# Shaping a minibinder against a ComFB family protein

A phenylalanine projects from a short helix of the target, a bacterial late competence development protein of the ComFB family, and in the starting model two helices of an 87-residue minibinder closed around it. The structures and binding outcomes described here are all predictions, with no affinity measurements behind them.

Target sequence: MQYVNFDSVKNYYESLVFQHICTHYAAEPEFQQPGTLEDIACLALNQLPSRYVRFAIDASFYLSADEQQDMHDAVRKAVDKAAEYVRSHPKAAVL

Starting binder: GRKLSPEERRAIFYQVIGILREEYGIEFSYDEKLQLAMNFVALVNLYEKAKSRKEIHAAVEEVAGKFSDPRKQLFFYVAREFLLALN

Folding the sequences together gives this model.
Amino acid sequence: MQYVNFDSVKNYYESLVFQHICTHYAAEPEFQQPGTLEDIACLALNQLPSRYVRFAIDASFYLSADEQQDMHDAVRKAVDKAAEYVRSHPKAAVL
Amino acid sequence: GRKLSPEERRAIFYQVIGILREEYGIEFSYDEKLQLAMNFVALVNLYEKAKSRKEIHAAVEEVAGKFSDPRKQLFFYVAREFLLALN
């Protein structure tokens, strides 16, 4: 049986979610407890549709402006909602 | 700026990656390249709507300003030179 490496299988939304969190939430005093930003990322990703690709870099060049805008809007809404949930539910379990 | 095909976007992206590697000794991981590609396409979309060199410079500063990593910022400054040369 041939060895298989799944590292190339990527959810396209992960990069967008991580960038949004780092840009808008990473410096906020209320989210400095270890694991909190990761919890926000998990909550946001679980609210977003799946977008798994193998050739994510090349796939990026085919995104239309409308598709990019829609993806960014979805990410913003999901992350902002996740951050508000974590703010109002300290130490809530994340799945 | 003029409309760029997916093939032109890919060609410019990898030329900039090559310049950073050869001229500056900078290499990016796969995940870093993915992040750069997504933001490069965002820059191209702004470039296509831009009507002046001033607007292209502003678009580059907007996209580059999202990064604290100077290696990633440099990517967008080199990409700017390619976009300015297209006209």

That phenylalanine, target F61, met R9, R10 and F13 from binder helix 1 and A37 and V41 from helix 2. Each candidate was made from the best design so far, called the parent, and compared with it. Substitutions always refer to the binder.

## Candidate 1: R10K/N45F

R10, in helix 1, lay against target F61, while N45, in helix 2, touched target A65. With both substitutions, predicted affinity increased, and this candidate became the parent.

Binder K10 kept the F61 contact and added a salt bridge to target D58. F45 spread across target S64, A65 and Q68, and binder L34 picked up target S15. Both the charge pair and the broader nonpolar cover are plausible gains, but their shares cannot be separated.

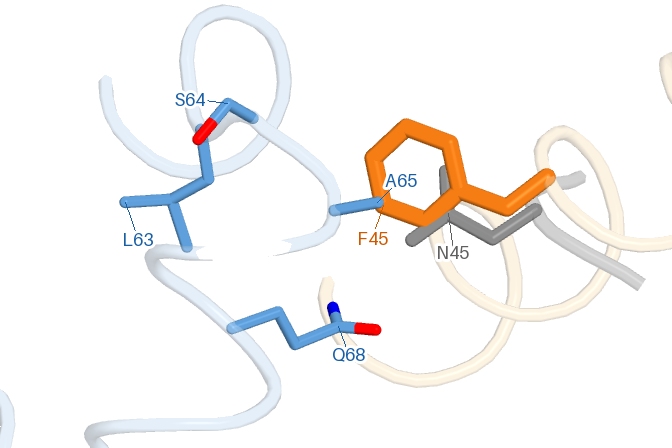
N45F beside target L63, S64, A65 and Q68, with the old side chain gray, the new one orange and target residues blue. The close-ups each come from a single predicted structure, whose polar contacts are dashed; only those that persist from model to model count as bonds in the text.

## Candidate 2: P6L

P6, near the start of helix 1, rested on target Y62. Leucine here was predicted to be harmful.

L6 reached both target F61 and Y62, but binder R9 lost its hydrogen bond to the backbone of target L63, and binder A37 left F61. The larger side chain may have unsettled its neighbours' fit around the ring.

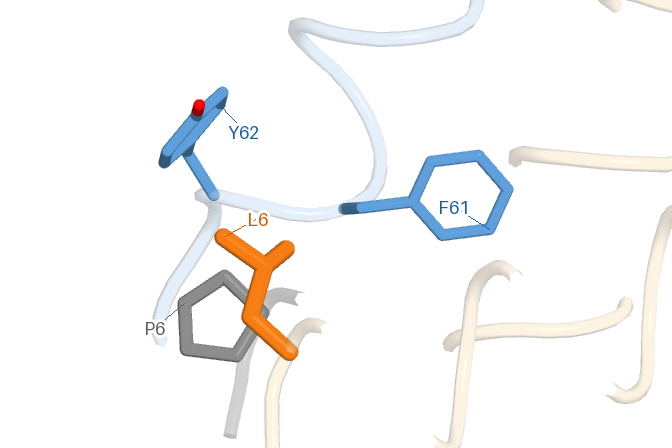
P6L with target F61 and Y62.

## Candidate 3: E7D/Q35L

E7, in helix 1, hydrogen-bonded to target Y62, and Q35, in helix 2, leaned on target Q19. The pair underperformed in silico.

D7 and L35 preserved those interactions, although binder K33 lost touch with target I57. The contacts offer little explanation; aspartate's weaker preference for helices may have contributed.

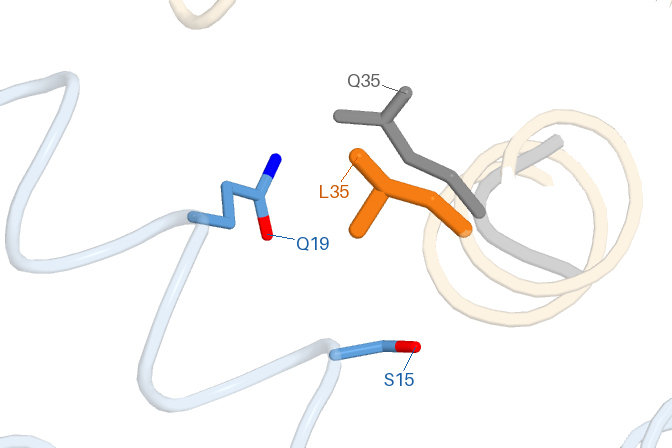
Q35L with target S15 and Q19.

## Candidate 4: M38K/V41I

Both positions lie in helix 2, where M38 contacted target Y12, S15 and L16, with a backbone hydrogen bond to Q68, and V41 touched target F61. This candidate came out behind in the prediction.

K38 stayed against target Y12 and L16 and hydrogen-bonded to S15 and the Y12 backbone, while I41 added target S60. However, the Q68 bond disappeared, as did binder Y30's bond to the target A56 backbone and binder L34's contact with S15. A partly buried charge or crowding by isoleucine could be responsible.

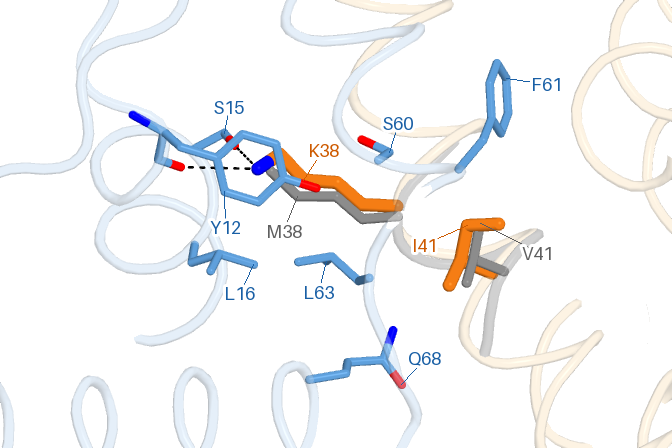
M38K/V41I among target Y12, S15, L16, S60, F61 and Q68.

## Candidate 5: K33S/F45S

In helix 2, K33 lay along target I57, and F45 covered target S64, A65 and Q68. Predicted affinity decreased with the two serines.

S33 only grazed I57, and S45 scarcely reached Q68. Binder V41 gained target S60, but that apparently did not make up for the surface left uncovered by the shorter side chains.

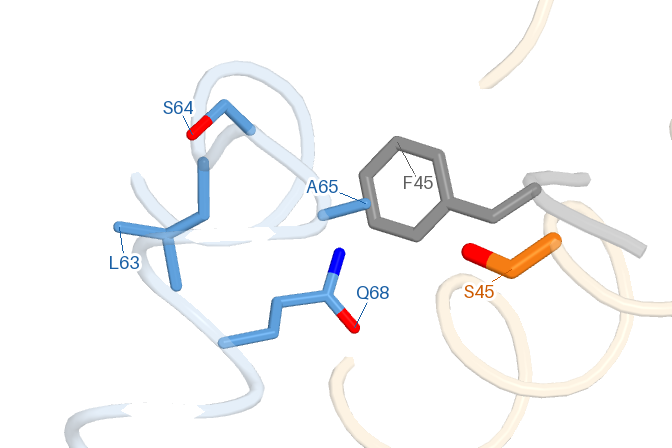
F45S with target L63, S64, A65 and Q68.

## Candidate 6: Y30E/Q35E

Y30, in helix 2, touched target K10 and I57 and hydrogen-bonded to the backbone of target A56; Q35 met target Q19. Glutamate at both positions was predicted to be tolerated, with no real change, and the parent was kept.

E35 still met Q19, whereas E30 retained only a glancing contact with I57. The tyrosine's interactions therefore looked dispensable in this combination, perhaps because a negative charge near target K10 compensated.

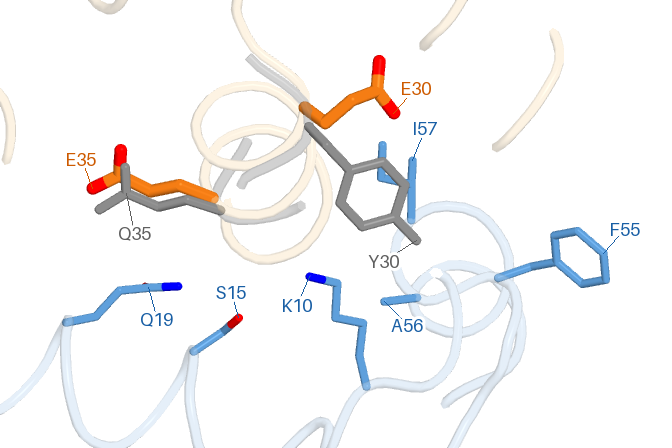
Y30E/Q35E with target K10, S15, Q19, A56 and I57.

## Candidate 7: M38Q

M38 sat against target Y12, S15 and L16, its backbone bonded to target Q68. The glutamine variant outperformed the parent in silico and replaced it.

Q38 kept the packing with Y12 and L16 and hydrogen-bonded to S15 and the Y12 backbone, though the Q68 bond was gone. Binder V41 gained target S60, while binder L34 lost S15. K38 had made the same hydrogen bonds, so the likely advantage of glutamine was that it satisfied these polar groups without bringing in a charge.

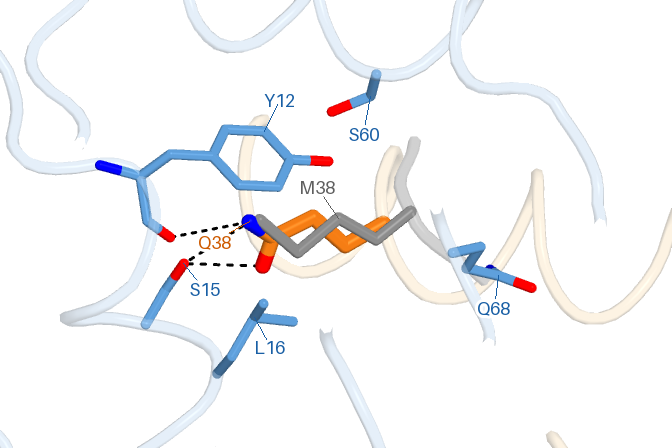
M38Q among target Y12, S15, L16, S60 and Q68.

## Candidate 8: Q38R

Q38 now supplied that mix of packing and hydrogen bonding at target Y12, S15 and L16. Arginine in its place was predicted to be damaging.

R38 kept those interactions and added bonds to target Y12 and Q68, while binder K10 and Y14 gained contacts with target D58, and binder Q35 with target Q19. Yet binder D31 lost its salt bridge to target K10, binder N39 its bond to Q19, and binder V41 its contact with target S60. A bulky cation probably fits this spot poorly, however many partners it finds.

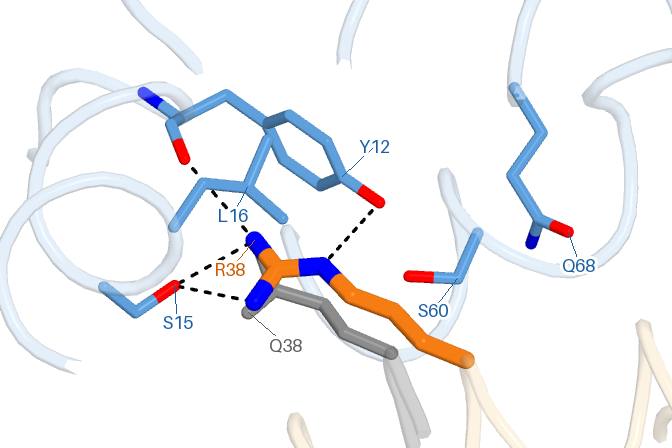
Q38R among target Y12, S15, L16, S60 and Q68.

## Candidate 9: Y30H/F45Y

Y30 engaged target K10, A56 and I57, and F45 lay over target S64, A65 and Q68. Exchanging both rings lowered predicted affinity.

H30 held only I57 and Y45 only A65, and binder Q38 lost its bond to target S15. Since Y30 had proved replaceable in candidate 6, the added hydroxyl at 45 is a reasonable suspect, though it was not tested alone.

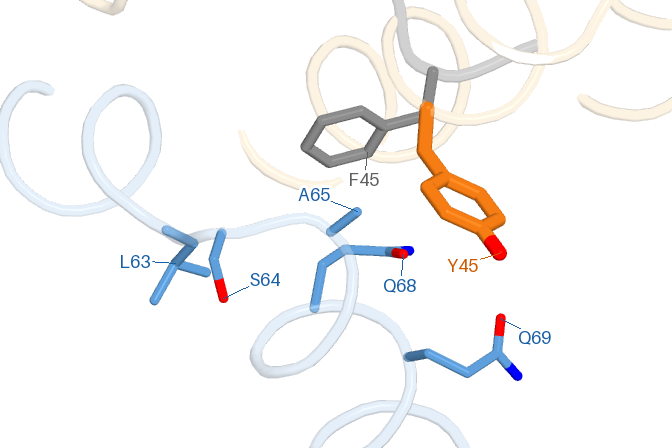
F45Y with target S64, A65, Q68 and neighbouring residues.

## Candidate 10: L34M/N39L

In helix 2, L34 sat on target A56 and I57, and N39 hydrogen-bonded to target Q19. The prediction put this candidate behind the parent.

M34 kept both partners, but L39, with no polar group to offer, merely brushed Q19. Helix 1 gained contacts with target I57 and D58. The lost hydrogen bond may have mattered, as may the cost of ordering a flexible methionine.

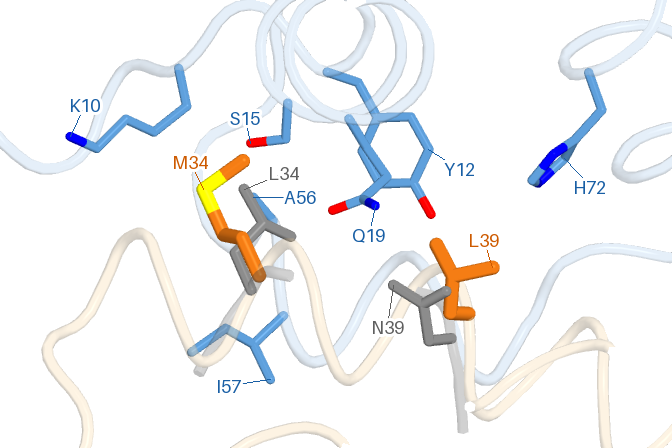
L34M/N39L with target S15, Q19, A56, I57 and neighbouring residues.

## Candidate 11: K10Y/F45V

Binder K10 paired with target D58 and touched F61, while F45 spanned target S64, A65 and Q68. Together the substitutions were predicted to be harmless but no improvement, so the parent stayed.

Y10 kept F61 without the salt bridge, and V45 kept A65 and Q68. Neither the charge pair nor a ring at 45 seemed essential, although a gain at one position could have masked a loss at the other.

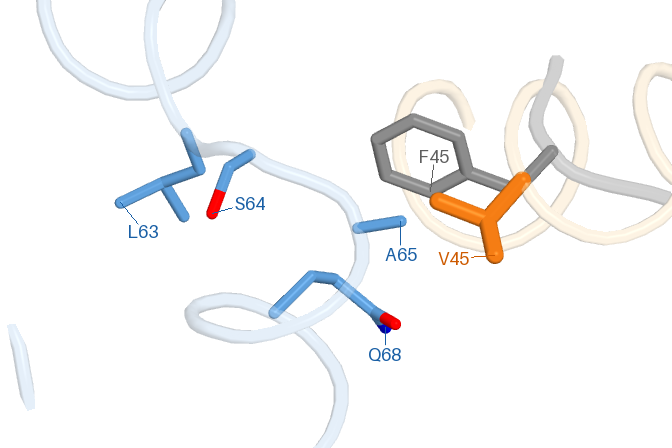
F45V with target L63, S64, A65 and Q68.

## Candidate 12: L34S/Q38P

L34 covered target A56 and I57, and Q38, one turn along helix 2, engaged target Y12, S15 and L16. This design underperformed in silico.

S34 made only faint contacts, and P38 was left with a backbone bond to target Q68. Binder A37 gained target I57, but binder Y30 and V41 lost target K10 and S60, respectively. Stripping away both side chains probably hollowed the interface, and proline may also have strained the helix.

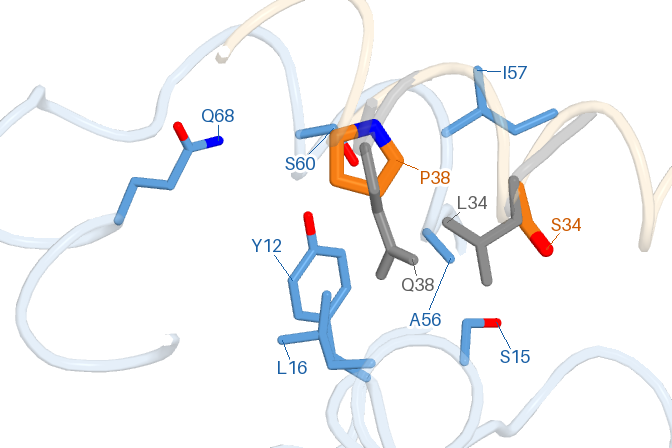
L34S/Q38P with target Y12, S15, L16, A56 and I57.

## Candidate 13: Q35A/K66L

Q35 hardly reached target Q19 in this parent, and K66, in helix 3, only skimmed target Q19 and T23. The pair was predicted to be advantageous and was carried forward.

L66 settled against T23 and made backbone hydrogen bonds to Q19 and T23, while A35 just brushed target S15. Binder F67, in the following loop, gained Q19, and binder L34 regained S15, although binder Q38 and N39 lost their bonds to S15 and Q19, respectively. A smaller residue at 35 and a nonpolar one at 66 may together have let this edge close against the target helix.

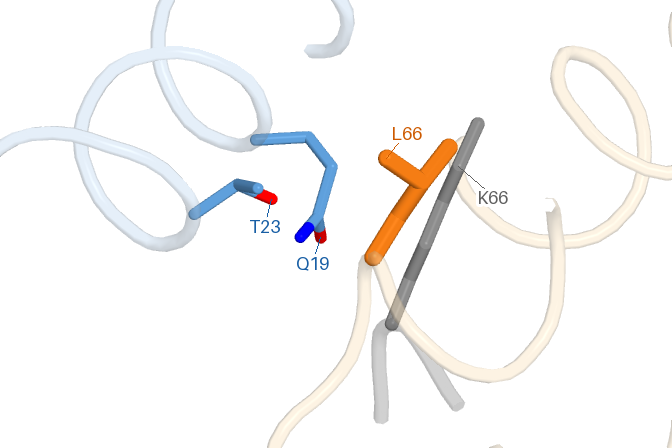
K66L with target Q19 and T23.

## Candidate 14: F45R

F45 still lay across target S64, A65 and Q68. With arginine as the only substitution, predicted affinity fell sharply.

R45 touched just A65, and binder R9 lost its packing against target F61. This was the clearest evidence about position 45: the patch seems to prefer a nonpolar cover, consistent with valine being tolerated and with the poorer serine and tyrosine candidates.

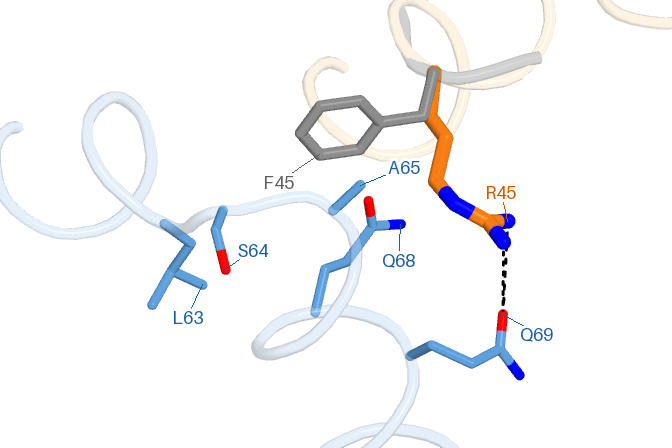
F45R with target S64, A65, Q68 and neighbouring residues.

## Candidate 15: A11E/F82K

Neither A11, in helix 1, nor F82, in helix 4, had a lasting contact with the target. Predicted affinity was essentially unchanged, and the parent was retained.

E11 and K82 also stayed clear of the target, which probably explains why the new charges mattered so little.

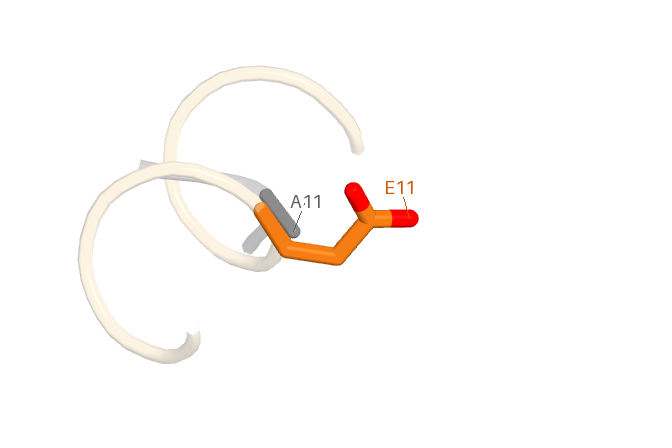
A11E, with no target residue near enough to be drawn.

## Candidate 16: K10E/F13D

Binder K10 and F13 both pressed on target F61 from helix 1, and the lysine also paired with target D58. The two acidic substitutions were predicted to be severely damaging.

The binder could no longer be placed reliably, so no new contacts can be described. E10 would presumably repel D58, and D13 would put a charge against the aromatic ring. Either could have disrupted the interface.

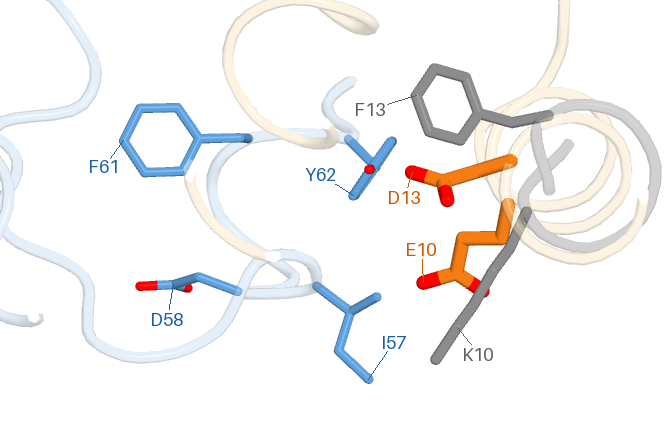
K10E/F13D with target I57, D58, F61 and Y62.

## Candidate 17: Q15E/H57E

Binder Q15, in helix 1, and H57, in helix 3, made no persistent contact with the target. This candidate came out level in the prediction and was not adopted.

Both glutamates remained outside the interface, suggesting that the harm in candidate 16 came from where the acidic groups sat.

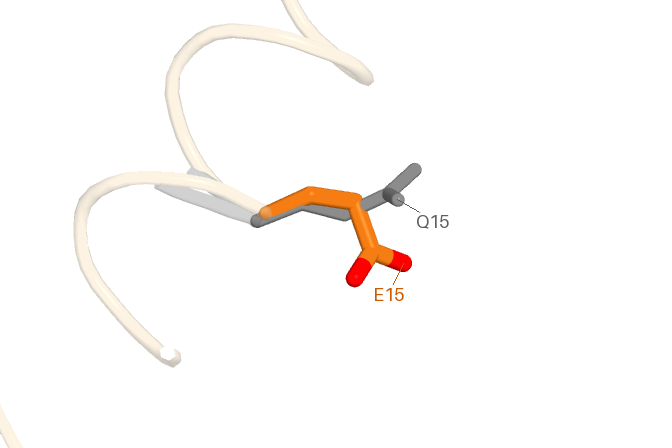
Q15E, with no target residue close enough to show.

## What this target wants from a binder

The best design was candidate 13, carrying R10K/Q35A/M38Q/N45F/K66L. It far outperformed the starting binder in silico, with a confidently modelled interface.

Final binder: GRKLSPEERKAIFYQVIGILREEYGIEFSYDEKLALAQNFVALVFLYEKAKSRKEIHAAVEEVAGLFSDPRKQLFFYVAREFLLALN

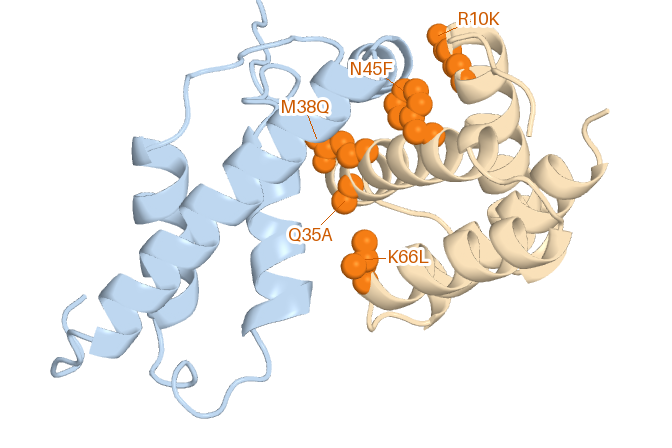
The final complex, with the target pale blue, the binder pale orange and side chains that differ from the start as orange spheres.

The predictions favor enclosing target F61 with binder R9, K10, F13, A37 and V41, with proline at 6 against target Y62 and R9 bonded to the target backbone. Lysine at 10 suits target D58, though tyrosine was tolerated alongside F45V.

Along helix 2, they favor leucine at 34 over target A56 and I57, neutral glutamine at 38 beside target Y12 and L16, and a nonpolar side chain at 45 over target A65 and Q68. Alanine at 35 together with leucine at 66 extends the modelled interface along target Q19 and T23. Position 30 appears more forgiving, and positions away from the interface accepted charges.

The predictions argue most strongly against arginine at 45 and paired acidic residues at 10 and 13. They also disfavor leucine at 6, arginine at 38, and combinations that shrink the contacting side chains of helix 2 to serine or proline.